# Designing an antibody Fv against ESAT-6

The target was the type VII secretion system (Wss) protein ESAT-6 from Umezawaea.

Target sequence: MALVQYDPDQLDRAASALTRSQTVLVNEARSVNATIGGLTGFNDPGATRFRDEVRQVARTLQLQSEALARHATHLRKLAQEVRNLPKR

Starting Fv, numbered sequentially along each chain: VH: QVQLVQSGAEVRKPGASVTVSCKTSGYSFDDYNLVWVRQAPGQGLEWMGVIILLNDKTYFAQKFKGRVTLTRDTSTSTVFMELSSLRSDDTAIYYCARNPGPGEDPLSWLTLHFWGQGTLVTVSS VL: DIVMTQSPLSLPVTPGEAASISCRSSQSLLFILGKSFLDWYLQKPGQSPQLLIYLASNRATGVPHRFSGSGSGTEFTLKISRVEAEDVGVYYCMQNFAFSTFGQGTKVEIK

Predicted structure:
Amino acid sequence: MALVQYDPDQLDRAASALTRSQTVLVNEARSVNATIGGLTGFNDPGATRFRDEVRQVARTLQLQSEALARHATHLRKLAQEVRNLPKR
Amino acid sequence: QVQLVQSGAEVRKPGASVTVSCKTSGYSFDDYNLVWVRQAPGQGLEWMGVIILLNDKTYFAQKFKGRVTLTRDTSTSTVFMELSSLRSDDTAIYYCARNPGPGEDPLSWLTLHFWGQGTLVTVSS
Amino acid sequence: DIVMTQSPLSLPVTPGEAASISCRSSQSLLFILGKSFLDWYLQKPGQSPQLLIYLASNRATGVPHRFSGSGSGTEFTLKISRVEAEDVGVYYCMQNFAFSTFGQGTKVEIK
């Protein structure tokens, strides 16, 4: 009964939206990595702390993109399960 | 099945511009990144830039910033790469390439799994 | 930009021999979960490049098991356990950590 309440096309559309958000986050993380990697001659201890902090932002974006991918996969599995339910 | 079909060979003089097209088929056009890579005669592969088709955001290798423009036409499922202020050392085969999408392994979607056939651009003085 | 340095640049081999190609990055390519953003591509004569290995060690679909990748962080290796005639071409490593950069290429040929 609970699974028949879901529209599987709506679940697939939501999964696709999460996948598109994942793509944005990964590419922004790569952009941050490129920006920090381009800072040459910026090597005192304060600069090192700054680079470490910004790299941590890139790591966070990467981790959230992984989470979005897992949720998108879960939604697609739910859509398939709804489609496989017996009809009344 | 994914197909990337590029426009034909081009000849240009120094100082001109050139546009190479990459027509895509067999997938949803807006869901992927499209990368441009070139290869000068007898030389290695050189990554030029990417367009994120979801939002039209573009990124370029530092060497090409200011000279390369990436655009798209959704109605024809085509991406265009324009290289301006051509020099003789821009003579190369230009490839478009695409990631497989965020399917089974989300980290593999950054790979260049699908490639166009290449377009020779010759810049002669 | 992250610089990718390959060694050797030319690798003549006899069919049936093992081959090994090194790739070094100027910065760490480590990503989450211990994975490194390093791909290997092969360009056979007259063809577009093709993906062989991603995330340093994962074979792409359809790639023969004689190809294997290893390494992490800044040092990576592609091995071909028994080179076949169809394996000739130029091999490239590419980092995906900060957009992308190719190595110079390693030309593998039959001697």
């Amino acid at each position: 009964m609970a699974l028949v309440q879901y529209d599987p096309d709506q679940l697939d559309r939501a999964a696709s939206a999460l996948t598109r958000s994942q793509t944005v986050l990964v590419n922004e993380a790569r952009s941050v990595n490129a920006t920090i990697g381009g800072l040459t001659g910026f090597n005192d201890p304060g600069a090192t702390r700054f680079r470490d902090e910004v790299r941590q932002v890139a790591r966070t974006l990467q981790l959230q993109s992984e989470a979005l991918a897992r949720h998108a996969t879960h939604l697609r599995k739910l859509a398939q399960e709804v489609r496989n339910l017996p009809k009344r | 099945q994914v197909q990337l079909v590029q426009s034909g060979a081009e000849v240009r003089k120094p100082g001109a511009s050139v546009t190479v097209s990459c027509k895509t088929s067999g997938y949803s056009f807006d869901d992927y990144n499209l990368v441009w890579v070139r290869q000068a005669p007898g030389q290695g592969l050189e990554w030029m830039g990417v367009i994120i088709l979801l939002n039209d955001k573009t990124y370029f290798a530092q060497k090409f910033k200011g000279r390369v423009t990436l655009t798209r036409d959704t109605s024809t499922s085509t991406v265009f790469m324009e290289l301006s202020s051509l020099r003789s050392d821009d003579t190369a085969i230009y490839y478009c390439a695409r990631n497989p999408g965020p399917g089974e392994d989300p980290l593999s979607w950054l790979t260049l799994h699908f490639w166009g056939q290449g377009t020779l651009v010759t810049v002669s003085s | 930009d992250i610089v990718m340095t390959q060694s050797p640049l030319s690798l003549p081999v006899t069919p049936g021999e093992a081959a090994s190609i090194s790739c070094r990055s100027s910065q760490s390519l480590l990503f989450i979960l211990g994975k490194s953003f390093l791909d290997w591509y092969l360009q056979k004569p007259g063809q577009s490049p093709q993906l062989l290995i991603y995330l340093a060690s994962n074979r792409a679909t359809g790639v023969p098991h004689r190809f294997s990748g290893s390494g992490s962080g800044t040092e990576f290796t592609l091995k071909i356990s028994r080179v076949e005639a169809e394996d000739v071409g130029v091999y490239y490593c590419m980092q995906n950590f900060a957009f992308s950069t190719f190595g110079q290429g390693t030309k593998v040929e039959i001697k």

Nothing here was measured: every structure and outcome is a prediction.

## Trial 1

Heavy-chain Y59N, in CDR-H2, and light-chain F31V, in CDR-L1, each replaced an aromatic ring with something smaller. The starting design could not be placed reliably on the target, so neither old residue had known partners.

The variant underperformed the start in silico and was dropped. Its placement was also uncertain, so contacts could not explain the result.

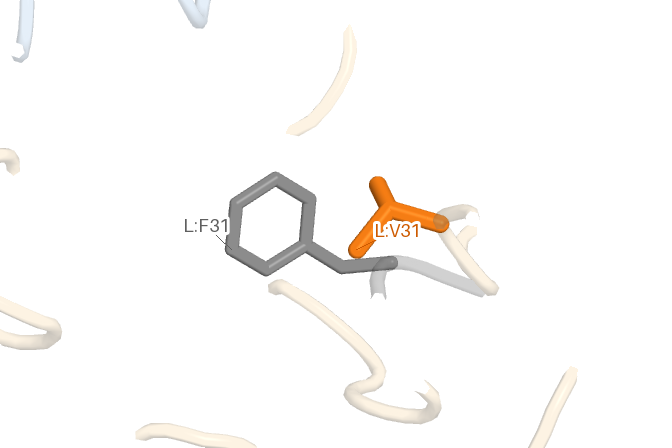
Light-chain F31V, with the old binder laid onto the new pose and no target residue near enough to draw; close-ups show old side chains gray, new ones orange and target residues blue. Throughout, dashed lines are the polar contacts of just the one model drawn; the text counts only contacts that most of the models share.

## Trial 2

Heavy-chain L107A shortened a CDR-H3 side chain, while light-chain F97Y added a hydroxyl in CDR-L3. Neither original residue had assignable contacts.

In silico, this pair roughly matched the starting design, which was retained. The binding mode remained unresolved.

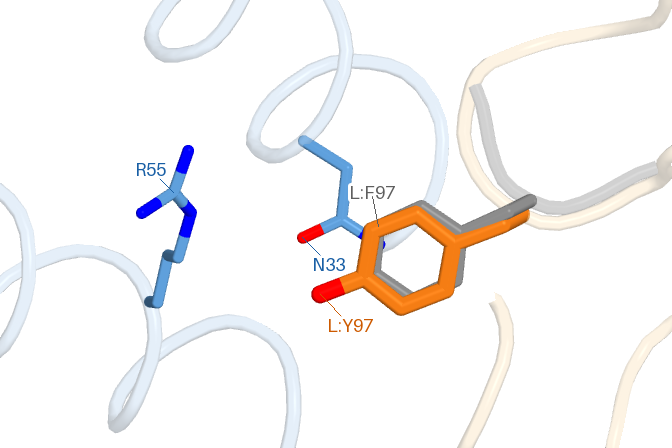
Light-chain F97Y with target Asn33 and Arg55.

## Trial 3

Heavy-chain W109Y and L110W changed neighboring CDR-H3 residues whose partners were unknown, making the first smaller and the second larger.

The result underperformed the start in silico and was discarded. Without a trustworthy pose, no structural reason could be given.

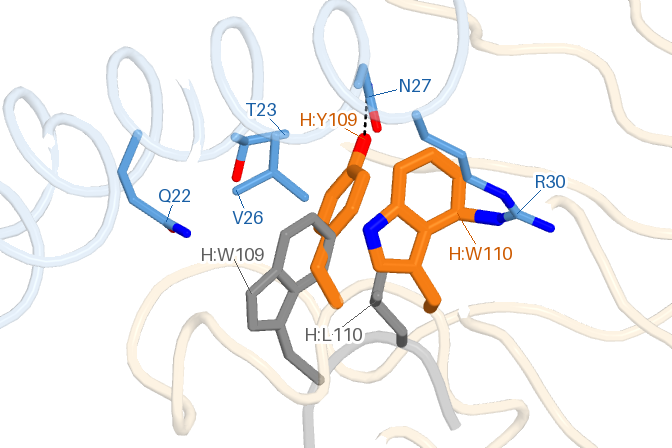
Heavy-chain W109Y and L110W with target Gln22, Thr23, Val26, Asn27 and Arg30.

## Trial 4

Light-chain F97S and F99L removed two rings from CDR-L3, again at positions without established contacts.

This variant underperformed in silico, so the start stayed in place. Lost aromatic surface may have mattered, but there was no dependable pose in which to check.

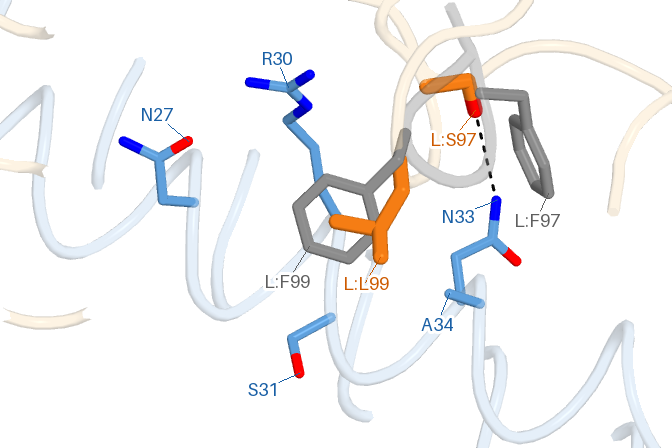
Light-chain F99L and F97S with target Asn27, Arg30, Ser31, Asn33 and Ala34.

## Trial 5

Heavy-chain S108I in CDR-H3 was combined with light-chain L33N in CDR-L1 and light-chain N96G and F99W in CDR-L3. None of the old residues had known partners.

Together they outperformed the start in silico, and all four were carried forward. A defined pose emerged on the target's helices. Light-chain Trp99 lay against target Asn27, Arg30 and Ser31, hydrogen bonding to the serine. The backbone of light-chain Gly96 hydrogen bonded to target Arg30, and light-chain Asn33 rested against target Glu66. Heavy-chain Ile108 made no consistent contact.

Tryptophan offers a broad face and a hydrogen-bond donor, which plausibly suited this polar patch, while glycine may have let the backbone approach the arginine. No mutation could be credited alone.

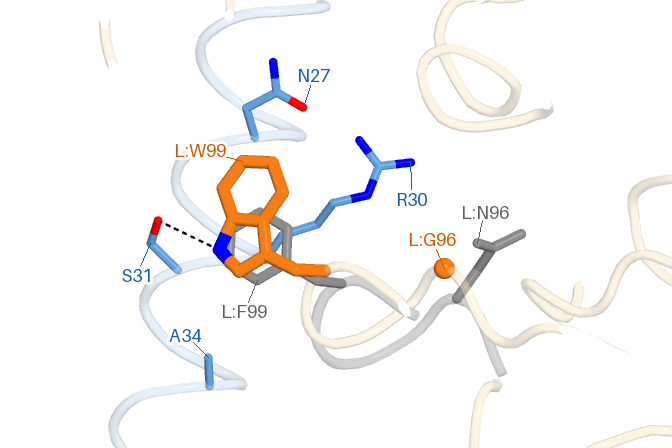
Light-chain F99W and N96G with target Asn27, Arg30, Ser31 and Ala34.

## Trial 6

Heavy-chain N33Q lengthened a CDR-H1 residue that had no lasting hold on the target. Light-chain I32G removed a CDR-L1 side chain that leaned on target Gln62 and Leu63, at a position whose backbone hydrogen bonded to Gln62.

The pair outperformed the best design so far in silico and was kept. Light-chain Gly32 preserved the backbone bond, and heavy-chain Gln33 grazed target Thr23, Asn27 and Arg30. The pose shifted, bringing heavy-chain Pro102, Pro106 and Leu110 against target Thr19, Ala69 and Val26, respectively. Light-chain Phe31 left target Glu66, and light-chain Trp99 lost its bond to target Ser31. The benefit probably came from this reseating, which engaged more of CDR-H3.

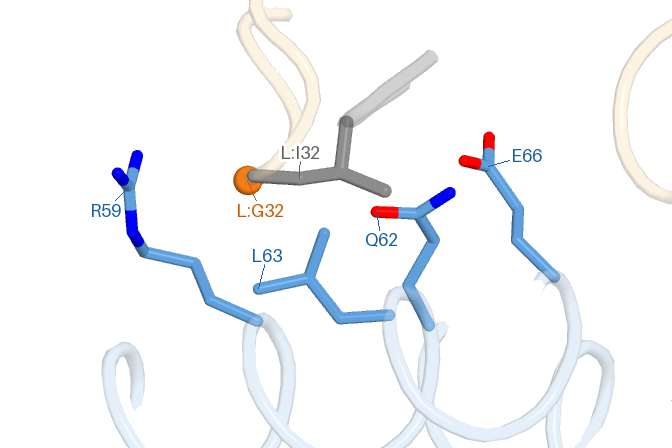
Light-chain I32G with target Arg59, Gln62, Leu63 and Glu66.

## Trial 7

Heavy-chain I52L altered a CDR-H2 residue that just brushed target Asn27. Light-chain F97R replaced a residue that met target Asn33 through both packing and a backbone hydrogen bond.

In silico, the variant underperformed the best design so far and was set aside. Heavy-chain Leu52 sat more fully against target Asn27, and light-chain Arg97 kept the old contacts while adding a hydrogen bond to target Asn33. However, it also placed a positive charge near target Arg55, and repulsion may have outweighed those gains.

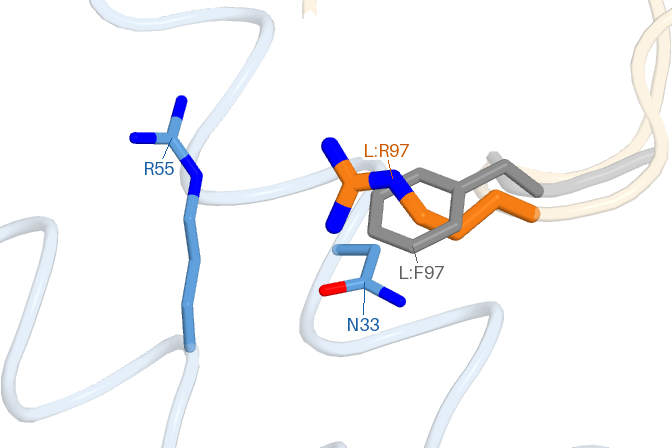
Light-chain F97R with target Asn33 and Arg55.

## Trial 8

Heavy-chain E104P and L107N both fell in CDR-H3. Glu104 had skimmed target Ala69, and Leu107 had rested on target Gln62.

The new design outperformed its parent in silico, and both mutations were adopted. Heavy-chain Asn107 hydrogen bonded to target Gln62 and Glu66, whereas heavy-chain Pro104 only grazed target Ala69 and Thr73. Heavy-chain Trp109 took over target Val26 from heavy-chain Leu110. Light-chain Phe31 gained target Arg30 and Ala58, although light-chain Trp99 lost a backbone bond to Arg30.

An amide can both donate and accept hydrogen bonds, so it likely suited these polar partners better than leucine. Proline may also have helped by stiffening the loop.

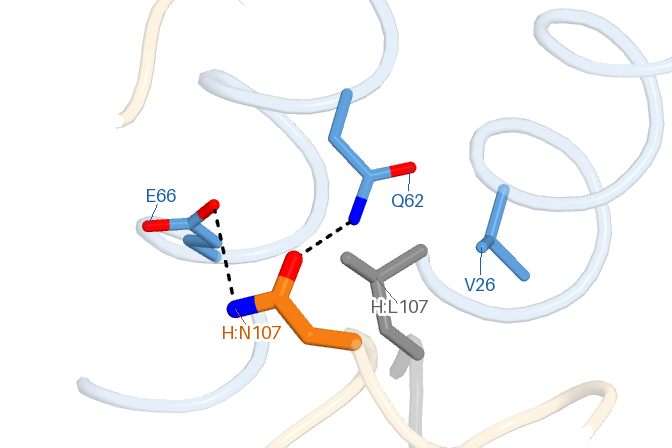
Heavy-chain L107N with target Val26, Gln62 and Glu66.

## Trial 9

Light-chain G32L restored a side chain where glycine now had only a glancing contact with target Arg59. Light-chain F97V shrank a residue that lay against target Asn33 and Arg55 and bonded to Asn33 through its backbone.

This combination outperformed the best design so far in silico and replaced it. Light-chain Leu32 nestled against target Arg59 and Leu63, while light-chain Val97 retained just the backbone bond. Heavy-chain Tyr59 reached target Ser31, and the backbone of light-chain Leu30 bonded to target Arg59. Packing was lost between heavy-chain Leu54 and target Thr23, light-chain Phe31 and target Ala58, and light-chain Phe37 and target Arg30.

Leucine probably covered a nonpolar patch formed by target Leu63 and the aliphatic stem of Arg59. Since removing isoleucine here had earlier accompanied a gain, the value of bulk may depend on its shape and on the pose.

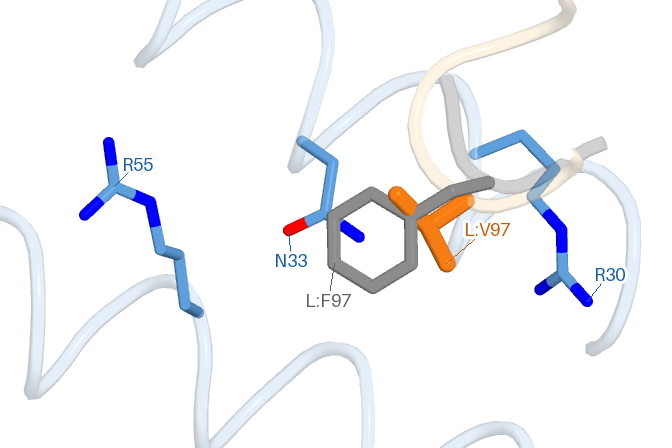
Light-chain F97V with target Arg30, Asn33 and Arg55.

## Trial 10

Heavy-chain P102T changed a CDR-H3 residue touching target Thr19. Light-chain F31M replaced a ring that contacted target Arg30, Arg59 and Gln62.

The variant underperformed the best design so far by a wide margin in silico and was rejected. Heavy-chain Thr102 still met target Thr19, but light-chain Met31 kept only target Gln62. CDR-H3 also rearranged: its Gly103 lost a backbone bond to target Gln22, and its Trp109 traded target Thr23 for Thr19 and Gln22. A flat ring likely suited the arginines better than flexible methionine, though losing proline's rigidity could also have contributed.

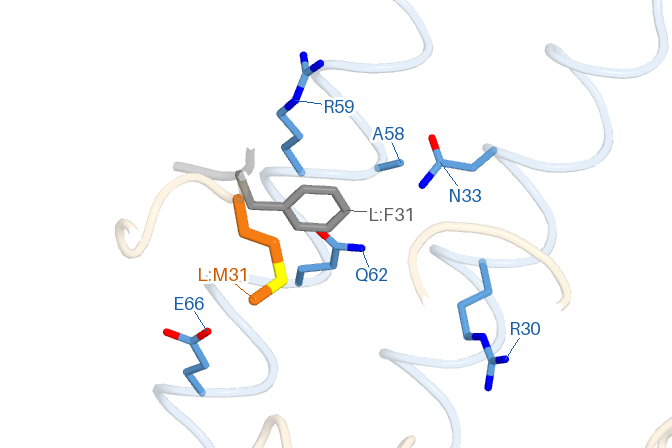
Light-chain F31M with target Arg30, Asn33, Ala58, Arg59, Gln62 and Glu66.

## Trial 11

Heavy-chain N107L reverted the residue that hydrogen bonded to target Gln62 and Glu66. Light-chain S36N changed a CDR-L1 position with no persistent contact.

In silico, the pair greatly underperformed the best design so far and was not kept. Heavy-chain Leu107 merely brushed target Glu66, light-chain Asn36 found no steady partner, and light-chain Leu30 lost its bond to target Arg59. A new salt bridge between heavy-chain Asp31 and target Arg20 did not compensate. Together with trial 8, this suggested that the hydrogen bonds at heavy-chain 107 mattered, although neither trial isolated them.

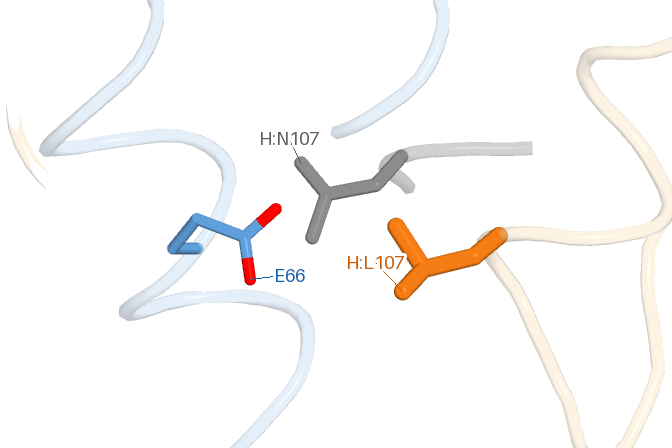
Heavy-chain N107L with target Glu66, the old binder laid onto the new pose.

## Trial 12

Heavy-chain Y59Q removed the ring lying against target Ser31, and light-chain F37L removed the CDR-L1 ring lying against target Gln62.

The design underperformed its parent severely in silico and was abandoned. Neither replacement held a consistent contact. Heavy-chain Pro106 also left target Gln22 and Ala69, and heavy-chain Asn107 lost its bond to target Glu66. The rings may have supplied reach that the smaller side chains lacked, with at least one helping to seat CDR-H3.

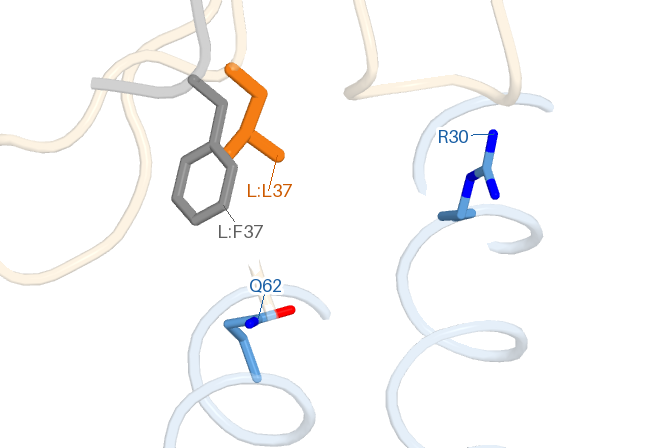
Light-chain F37L with target Arg30 and Gln62.

## Trial 13

Light-chain K35R exchanged a CDR-L1 lysine that skimmed target Glu66. Light-chain F37E put an acid in place of the ring on target Gln62.

These mutations markedly underperformed the best design so far in silico and were discarded. Light-chain Arg35 still only skimmed target Glu66, while light-chain Glu37 formed a salt bridge with target Arg30 and a hydrogen bond to target Gln62. Yet heavy-chain Pro106 lost its packing against target Gln22, Ser65 and Ala69, gaining a backbone bond to Arg30, and heavy-chain Asp105 came near the like-charged target Glu66. The attractive new bonds apparently came at the cost of displacing CDR-H3.

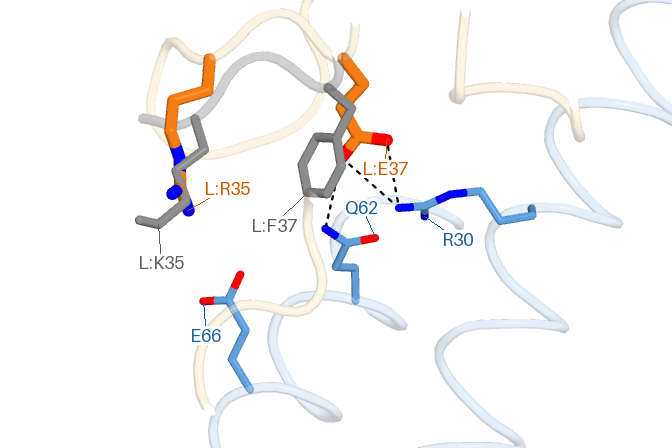
Light-chain F37E and K35R with target Arg30, Gln62 and Glu66.

## Trial 14

Heavy-chain I52R and Y59H changed residues that lay against target Asn27 and Ser31, respectively. Light-chain F37Y altered the ring on target Gln62, and light-chain G96D replaced the glycine whose backbone bonded to target Arg30.

The set heavily underperformed the best design so far in silico and was dropped. The binder could no longer be positioned reliably. Adding larger, charged side chains at close contacts may have been disruptive, but the cause could not be traced to one mutation.

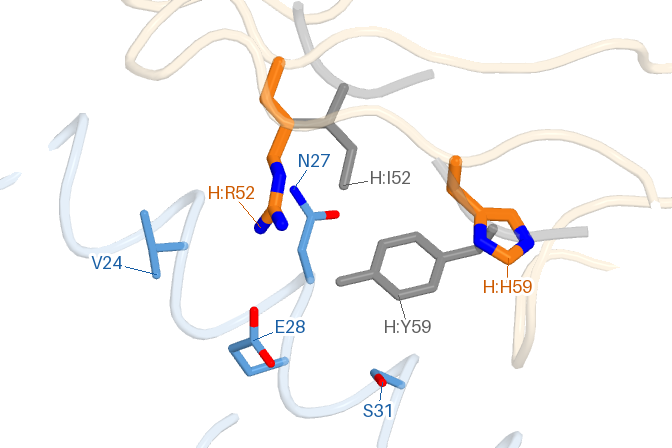
Heavy-chain I52R and Y59H with target Val24, Asn27, Glu28 and Ser31.

## Trial 15

Light-chain L32E put a charge on the residue covering target Arg59 and Leu63. Light-chain A98P changed a CDR-L3 residue set against target Asn33 and Ala34.

In silico, this variant underperformed the best design so far by a large margin and was rejected. It too lacked a credible pose. Glutamate may have suited the nonpolar patch poorly despite the nearby arginine, or proline may have distorted CDR-L3.

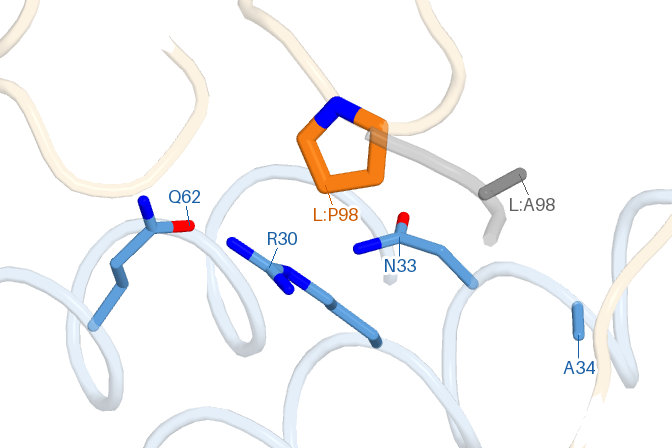
Light-chain A98P with target Arg30, Asn33, Ala34 and Gln62.

## The best design

The design from trial 9 was the best overall. It far outperformed the start in silico and had a confidently predicted interface. It carried heavy-chain N33Q, E104P, L107N and S108I, and light-chain I32L, L33N, N96G, F97V and F99W.

Final Fv: VH: QVQLVQSGAEVRKPGASVTVSCKTSGYSFDDYQLVWVRQAPGQGLEWMGVIILLNDKTYFAQKFKGRVTLTRDTSTSTVFMELSSLRSDDTAIYYCARNPGPGPDPNIWLTLHFWGQGTLVTVSS VL: DIVMTQSPLSLPVTPGEAASISCRSSQSLLFLNGKSFLDWYLQKPGQSPQLLIYLASNRATGVPHRFSGSGSGTEFTLKISRVEAEDVGVYYCMQGVAWSTFGQGTKVEIK

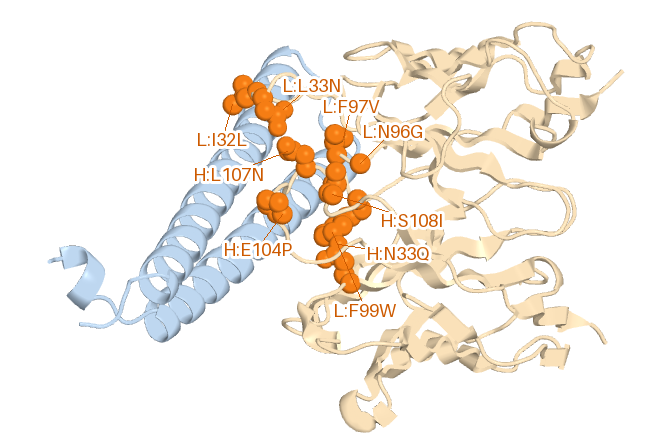
The whole final complex, with the target pale blue, the binder pale orange and side chains that differ from the start as orange spheres.

## What this target wants from a binder

The predictions favored aromatic faces against the target's polar helical surface: light-chain Trp99 on Asn27, Arg30 and Ser31, light-chain Phe31 on Arg30, Arg59 and Gln62, and light-chain Phe37 on Gln62. Heavy-chain Tyr59 likewise covered target Ser31, and heavy-chain Trp109 covered target Thr23 and Val26. Leucine at light-chain 32 suited target Arg59 and Leu63.

Amides were favored for hydrogen bonding, with heavy-chain Asn107 engaging target Gln62 and Glu66, light-chain Asn33 engaging Glu66, and heavy-chain Gln33 engaging Asn27. Small residues at light-chain 96 to 98 went with a close approach to target Arg30, Asn33 and Ala34. Heavy-chain Pro106 lay against target Gln22, Ser65, Glu66 and Ala69, and it lost contacts in several of the poorest variants.

The predictions disfavored replacing the rings at light-chain 31 and 37 or heavy-chain 59, placing a positive charge near target Arg55, and trading packing for a salt bridge. Because every trial combined mutations, these preferences remain inferences about each position.